# A nanobody against a bacterial methylated-DNA–protein-cysteine methyltransferase

## The starting interface

The starting design was a 125-residue nanobody set against a helix and neighbouring loops near the C-terminal end of a bacterial methylated-DNA–protein-cysteine methyltransferase, a DNA repair protein. All structures and outcomes here were computed, so each statement about binding is a prediction from a modelled interface, not a measurement.

Target sequence: MTSSTLRVLTSPIGPIRIEVLDGRVRHVGIADGTEPATPTPAEHSGDAAVASVAVEQVQEYLDRRRTRFDLPLDLPGTPFQRSVWEVLQGIPYGETISYGELARRVGNPAAQRAVGGANRSNPIAIVVPCHRVIGADGGLGGYAFGVERKRWLLDLEQG

Starting nanobody: QVQLVESGGGSVQAGGSLRLSCAASGYTSSISAMGWFRQAPGKEREGVAALRWASIITYYADSVKGRFTVSLDNAKNTVYLQMNSLKPEDTALYYCAADLKWTKKLLEPEWYDYWGQGTQVTVSA

Predicted starting complex, target first:
């Protein structure tokens, strides 16, 4: 029975939790900073290695030394969700697209509300760049970890 | 609601300096960016300088680069525009503005929702 490998790194926007299972990153989230950050012991050398690389790459991104991620990802979701998350991975560092453009790129221009929902349900924050989708008017919309963290990530990518 | 109050305008001879202040109050935690804009008689309002509130990344119009500096005092929620080497063509009514959304186009006035009343800067030859 394989258990997940958890790593946590400190960041200006709170602890970032990275979960690896079966050799793939399956979750990245941003905690509120009031909870203890307790990494799990390494159960599996392969998962520990992937987790270490993921921590390194996220740290490099936070330090503005990395603009692209090279990590094995597991994105469990519906076919529609996965199509949205695939388009997100194509949005370049420092760029944004609108919810309308996201809907067009997934092949359904009328689906702005649905792509917004899928965008918000992204299981792998930062690495799959859901923060790069904003309103055509500049509105931040929703973000699973709060609009202040979304703004912070957008600003980070401008410097 | 964000309220913005400019001060520091006045008259100066060419080559002189002025420092404008913009004090922000209200829901200041929601501010994403602050900008300085100016409007001379008969001209459209134009972007002069801007900064991102949290990251302090600054932006300048080409006409003021090297002469003007925008800065933020977080403790006072006040943005400053230091204007050096002033020229008669800098004469204008200067406004500060706040953006609570997000844009890459910080020097375009259409992206800003909250505006001050303006402070006059007059530069004589």
């Amino acid at each position: 029975m394989t258990s997940s490998t958890l790593r946590v790194l400190t960041s200006p926007i709170g602890p970032i939790r990275i979960e690896v299972l079966d050799g793939r990153v399956r979750h990245v989230g941003i905690a509120d900073g009031t909870e203890p950050a307790t990494p799990t012991p390494a159960e599996h050398s392969g998962d520990a290695a992937v987790a270490s690389v993921a921590v390194e790459q996220v740290q490099e991104y936070l330090d503005r030394r990395r603009t692209r991620f090279d990590l094995p990802l597991d994105l469990p979701g519906t076919p529609f969700q996965r199509s949205v998350w695939e388009v997100l991975q194509g949005i370049p560092y420092g760029e944004t697209i609108s919810y309308g453009e996201l809907a067009r790129r997934v092949g359904n221009p009328a689906a702005q509300r649905a792509v917004g929902g899928a965008n918000r349900s992204n299981p792998i924050a930062i690495v799959v760049p859901c923060h790069r989708v904003i309103g055509a008017d500049g509105g931040l919309g929703g973000y699973a970890f709060g609009v202040e963290r979304k703004r912070w990530l957008l600003d980070l990518e401008q410097g | 609601q964000v309220q913005l109050v400019e001060s520091g305008g006045g008259s100066v001879q060419a080559g002189g300096s002025l420092r404008l202040s913009c004090a922000a109050s209200g829901y200041t935690s929601s501010i994403s960016a602050m900008g300085w804009f100016r409007q001379a008689p008969g001209k459209e309002r134009e972007g002069v300088a801007a900064l991102r509130w949290a990251s302090i990344i600054t932006y300048y119009a080409d006409s003021v680069k090297g002469r003007f500096t925008v800065s933020l005092d977080n403790a006072k929620n006040t943005v400053y525009l230091q204007m050096n080497s002033l020229k008669p063509e800098d004469t204008a009514l200067y406004y500060c503005a706040a953006d609570l959304k997000w844009t890459k186009k910080l020097l375009e006035p259409e992206w800003y929702d909250y505006w001050g009343q303006g402070t006059q800067v007059t530069v004589s030859a």

Residues are numbered sequentially along each chain, not by an antibody scheme.

CDR1 and CDR2 of the nanobody faced the helix. S32 hydrogen-bonded to target R151, R52 formed a salt bridge with target D155, and S55 rested against the same aspartate. In CDR3, W102 spanned helix and loop: it lay against target L140, L154 and Q158, hydrogen-bonded to D155, and made a backbone-to-backbone hydrogen bond with G138. Nanobody K101 touched target D137 and G138, W111 touched D137, and K104 paired with E95.

Each variant was compared with its parent, the best design up to that point.

## CDR1 and CDR2 along the helix

The first variant changed S to I at position 55 in CDR2 and was predicted to boost binding. The serine had reached only target D155, whereas the isoleucine also met W152 and L156. A larger nonpolar side chain probably helped by covering this hydrophobic part of the helix. Elsewhere, nanobody R52 gained contact with target Q158, and W102 with T96. This variant became the parent.

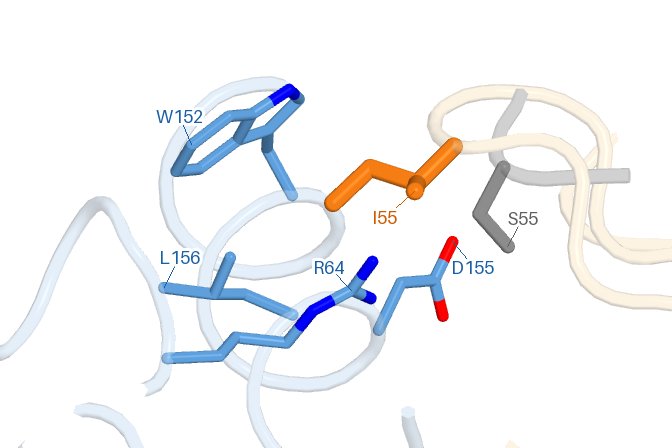
S to I at position 55 beside target W152, D155 and L156, with the old side chain in gray, the new one in orange and target residues in blue. Only one of the repeated predictions is pictured each time, with dashes for its possible hydrogen bonds; some don't hold up in repeat predictions, and the text doesn't count them.

Changing S to D at position 30 together with R to S at position 52 was predicted to be severely damaging. The variant could not be placed reliably on the target. In the parent, S30 had only grazed target R151, while R52 lay against D155 and Q158 and balanced the charge of D155. Serine is too short and lacks the charge to do that job, so the lost salt bridge is a plausible cause, although the change at 30 may have contributed. The parent was kept.

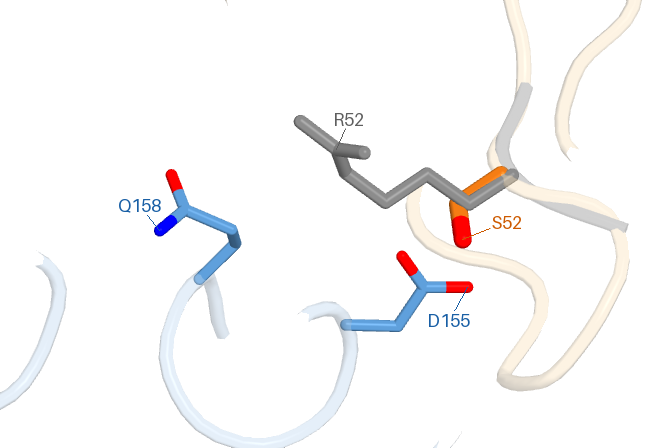
R to S at position 52 near target D155 and Q158, with the variant superimposed on the parent's pose.

The next variant combined I to L at position 55 with Y to W at position 59, and was predicted to diminish binding greatly. Leucine met the same target residues as isoleucine: W152, D155 and L156. Nanobody Y59 had brushed target Q158, but tryptophan made no lasting contact, and nearby I57 also lost its hold on Q158. These modest differences do not readily explain so large a setback, and neither change can be singled out. Both were discarded.

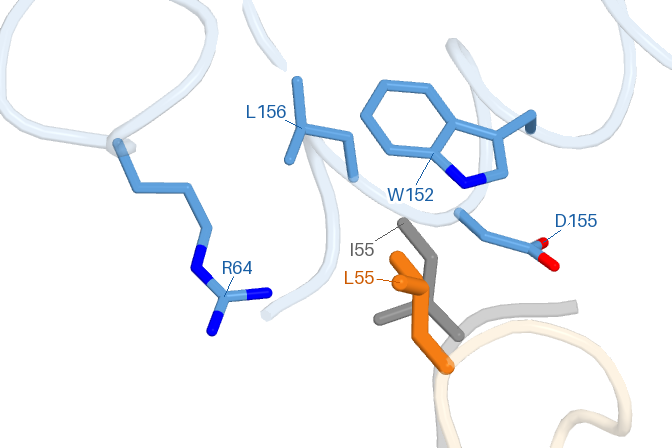
I to L at position 55, shown with target R64, W152, D155 and L156.

A single change in CDR1, S to Q at position 32, was predicted to be highly damaging. The serine had hydrogen-bonded to target R151; with glutamine, no dependable binding arrangement emerged. Glutamine can also form hydrogen bonds but is considerably longer, which suggests that this position had little room to spare. The parent retained serine.

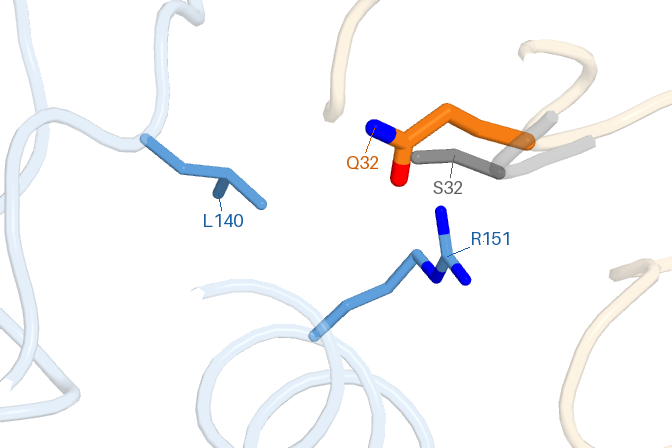
S to Q at position 32, with target L140 and R151.

Binding was also predicted to diminish sharply with A to Y at position 54 in CDR2. The alanine had sat at the fringe of target W152 and D155, while the tyrosine lay against R151 instead. Its ring may have been too bulky for the space beside the helix, and an added contact did not make a better interface. Alanine stayed.

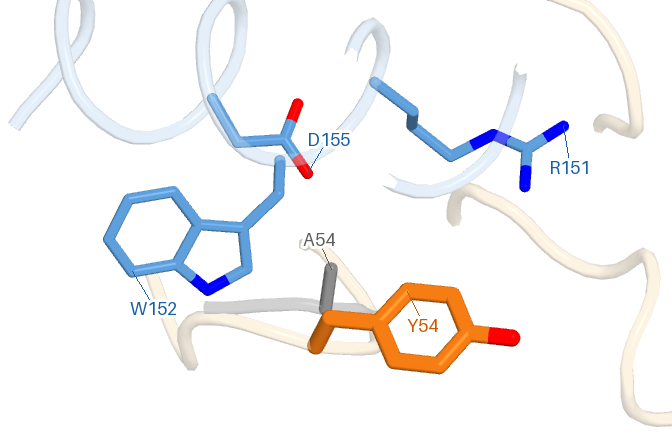
A to Y at position 54, alongside target R151, W152 and D155.

## CDR3 beside the D137 loop

Two adjacent changes, L to V at position 100 and K to R at position 101, were predicted to be advantageous. Leucine had made only glancing contact with target R151, and valine made no steady contact. Lysine had rested against target D137 and G138; arginine kept the G138 contact and hydrogen-bonded to the backbone of D137. Its broad guanidinium group is well suited to donating hydrogen bonds to an exposed loop.

Elsewhere, nanobody S30 gained a backbone hydrogen bond to target R151 and A54 settled against W152, while K104 lost a hydrogen bond to the backbone of G94. The benefit could not be assigned to either change alone, and both passed into the new parent.

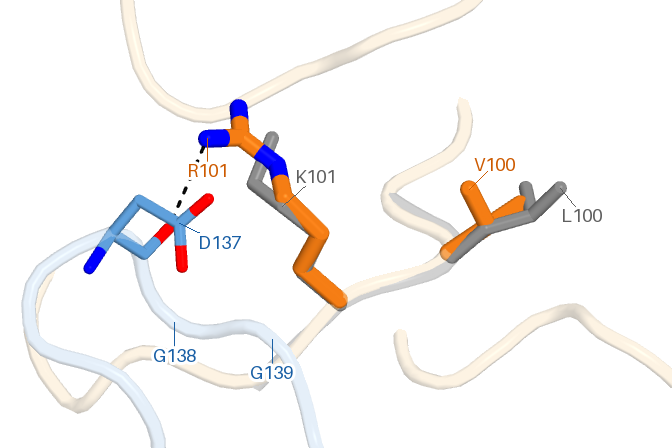
K to R at position 101 and L to V at position 100, with target D137, G138 and G139.

## The two ends of the helix

Replacing S with G at position 32 and I with L at position 57 was predicted to boost binding. Glycine gave up the serine's hydrogen bond and close contact with target R151, remaining only in light contact with R151 and D155. Leucine kept the isoleucine's contact with target Q158 and extended to G159, just past the helix. Nanobody A54 lost its contact with target W152.

The serine's hydrogen bond was evidently dispensable in this setting. Together with the glutamine result, this suggests that small size mattered more at 32 than hydrogen bonding, though the gain may have come from leucine's reach. The pair was carried forward as the parent.

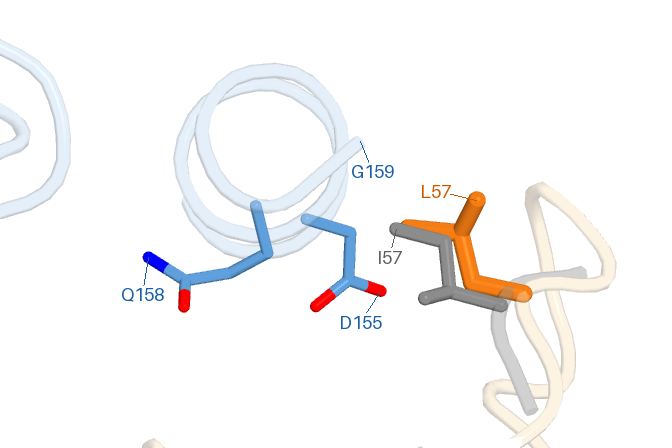
I to L at position 57, near target D155, Q158 and G159.

## CDR3 between the loops and the helix

Two charge reversals, R to E at position 101 and K to E at position 104, were predicted to be very damaging. The model found no convincing placement for this variant. In the parent, R101 had hydrogen-bonded to the backbone of target D137 and K104 had formed a salt bridge with E95. Glutamate could replace neither interaction and would bring negative charge toward acidic residues. Repulsion is a likely explanation, though its share at each position is unknown. Neither change was kept.

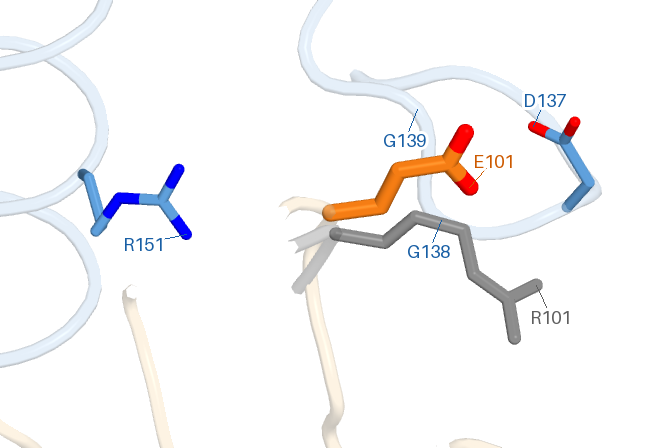
R to E at position 101 near target D137, G138, G139 and R151, with the variant overlaid on the parent's pose.

A large drop in binding was predicted for L to T at position 57 combined with W to Y at position 102. Here too, the position of the nanobody was uncertain. L57 had covered target Q158 and G159, while W102 had lain among T96, L140, L154 and Q158 and hydrogen-bonded to G138 and D155. Tyrosine is aromatic, but it offers less surface and puts its hydrogen-bond donor in a different place. Threonine also shortened the side chain at 57, so either change could have mattered. The parent stood.

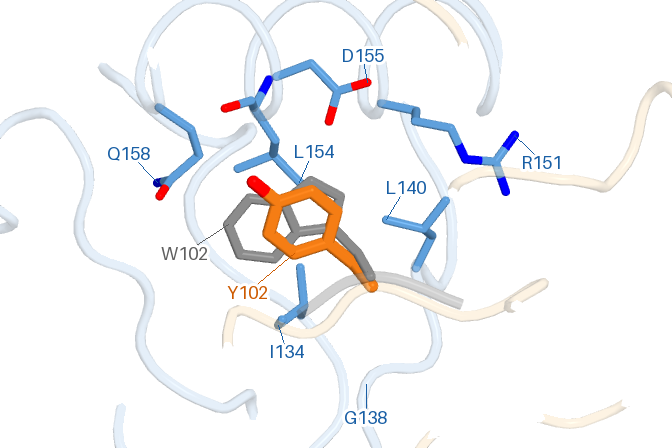
W to Y at position 102, among target residues including G138, L140, L154, D155 and Q158.

The variant carrying G to R at position 32 and W to N at position 102 was likewise predicted to be severely damaging. It had no trustworthy docked structure. Arginine put a long, positive side chain where glycine had sat close to target R151, inviting both crowding and repulsion. Asparagine, being small and polar, was unlikely to cover target L140 and L154 as tryptophan had. Both changes were dropped.

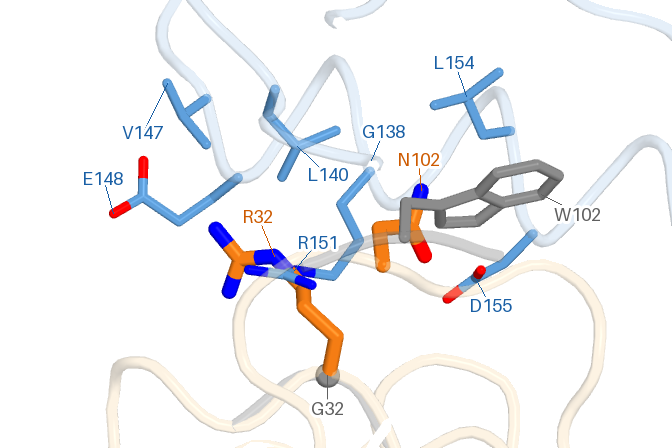
W to N at position 102 and G to R at position 32, laid onto the parent's pose, with target residues including L140, R151, L154 and D155.

## The rim around target R151

V to S at position 100, paired with W to F at position 111, was predicted to be tolerated, leaving binding about the same. Valine had been at most in faint contact with target R151, whereas the serine made a backbone hydrogen bond to it. The smaller phenylalanine lost the tryptophan's contact with target D137. The gain and loss may have cancelled, or both may have been minor. With no clear advantage, the parent was retained.

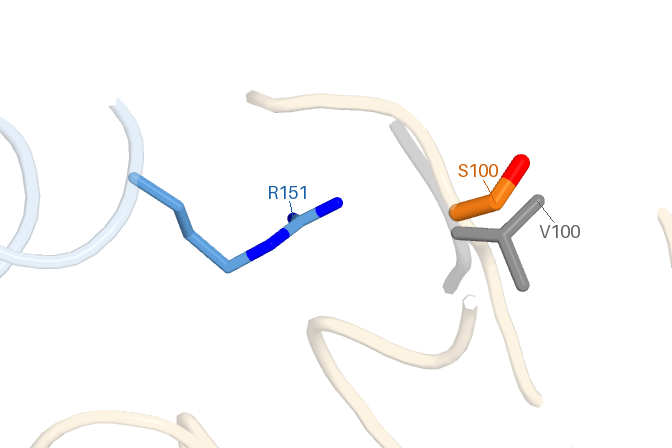
V to S at position 100, beside target R151.

Changing S to I at position 30 and V to R at position 100 was predicted to diminish binding. Position 30 lost its backbone hydrogen bond to target R151, while position 100 gained one. Such a bond had also appeared with serine at 100, and neither variant improved on the parent. The drop may reflect the lost CDR1 contact or the extra positive charge near R151. The changes were not adopted.

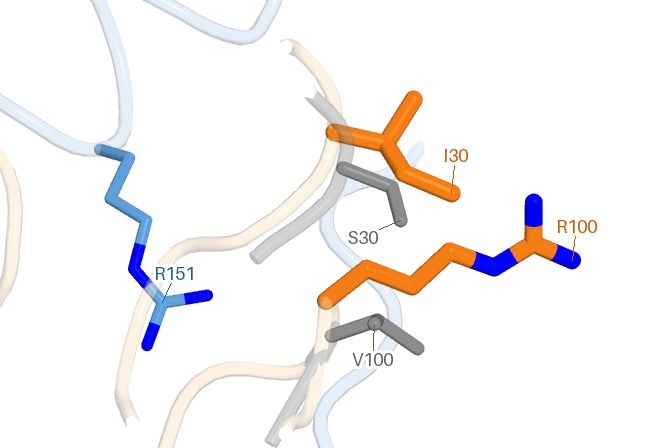
V to R at position 100 and S to I at position 30, with target R151.

On its own, S to V at position 29 in CDR1 was predicted to be damaging. Neither residue made steady contact with the target, so the effect was presumably indirect. Nanobody S30 gained a hydrogen bond to target E148, and K104 traded its salt bridge with E95 for a hydrogen bond to the G94 backbone and contact with Q158. The nanobody may have shifted at the expense of that charge pair. Serine was kept.

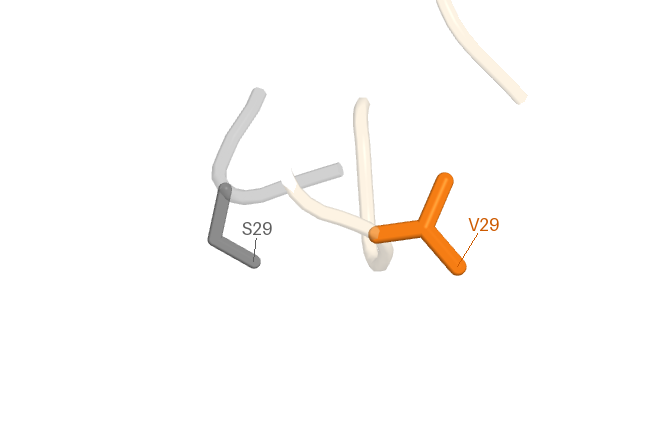
S to V at position 29, with the parent laid onto the variant's pose and no target residue near enough to be drawn.

## The helix face and its flanking loops

The combination of I to S at position 55 and K to R at position 104 was predicted to diminish binding substantially. Serine lost the contacts with target W152 and L156 and only skimmed D155, consistent with the first variant, which had isolated this position. Arginine preserved the positive charge at 104 but lay against target Q158 instead of pairing with E95. Its own cost could not be separated from that of the serine. The parent was unchanged.

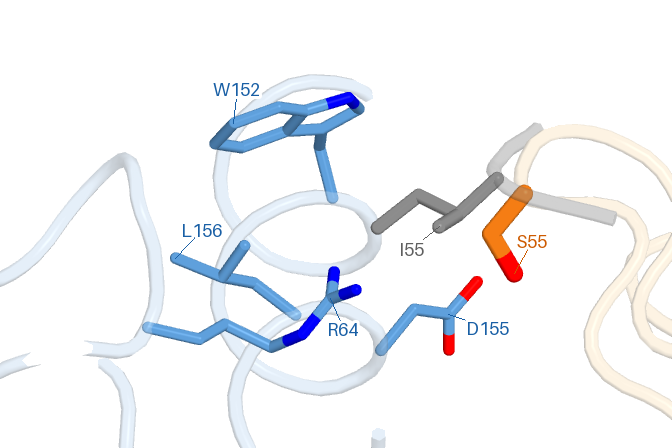
I to S at position 55, shown with target R64, W152, D155 and L156.

S to H at position 30 together with W to I at position 102 was predicted to be strongly damaging. No reliable complex was obtained. In the parent, S30 had made a backbone hydrogen bond to target R151, and W102 had bridged the helix and the G138 loop. Isoleucine is hydrophobic but lacks tryptophan's flat ring and its side-chain hydrogen-bond donor. Greasiness alone may therefore have been insufficient, although the histidine could share responsibility. This variant was set aside.

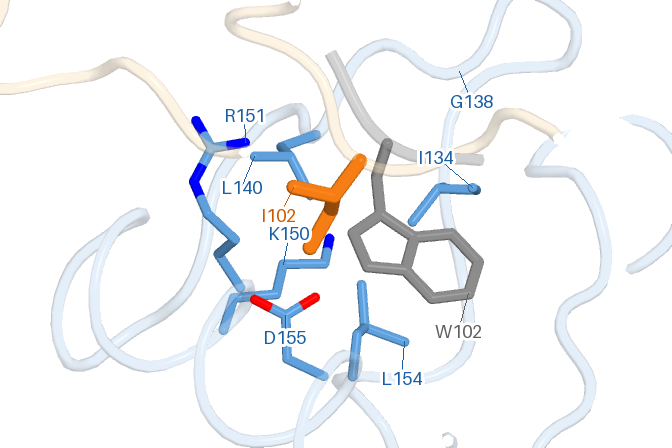
W to I at position 102, superimposed on the parent's pose, with target residues including G138, L140, L154 and D155.

## The resulting design

The best design overall was the variant that introduced G32 and L57, having inherited I55, V100 and R101. It was predicted to bind far better than the starting nanobody, with moderate confidence in the modelled interface.

Final nanobody: QVQLVESGGGSVQAGGSLRLSCAASGYTSSIGAMGWFRQAPGKEREGVAALRWAIILTYYADSVKGRFTVSLDNAKNTVYLQMNSLKPEDTALYYCAADVRWTKKLLEPEWYDYWGQGTQVTVSA

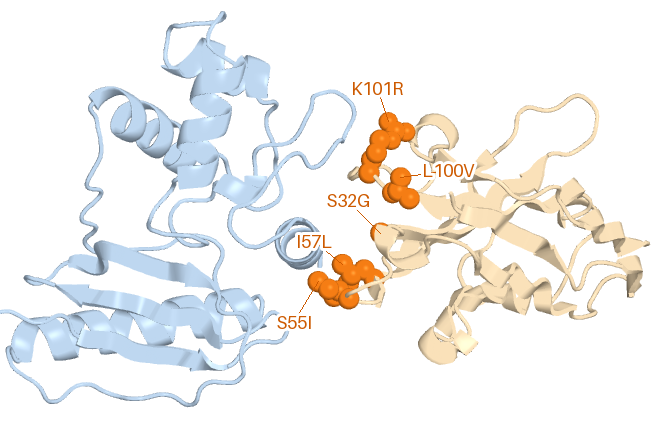
The whole final complex, with the target in pale blue, the nanobody in pale orange and side chains that differ from the start as orange spheres.

## What the target asks of a binder

The predictions favored nonpolar cover along the target helix. The clearest evidence was for isoleucine at nanobody position 55, against target W152 and L156. Leucine at 57 suited the end of the helix at Q158 and G159. Tryptophan at 102 appeared central, lying against target L140 and L154 while hydrogen-bonding to G138 and D155. Every variant that replaced it fared far worse, though each also carried another change.

Around this core, the predictions favored positive side chains facing acidic parts of the target: R52 at D155, R101 at the D137 backbone, and K104 at E95. Positive charge alone did not guarantee the contact, since arginine at 104 missed E95 in the variant that carried it.

Near target R151 and W152, they favored small residues: glycine or serine at 32, alanine at 54, and serines at 29 and 30. Positions 100 and 111 seemed more permissive. The predictions argued against bulk at 32 or 54, serine at 55, acidic residues at 101 and 104 together, and changes that disturbed the salt bridges to target D155 or E95.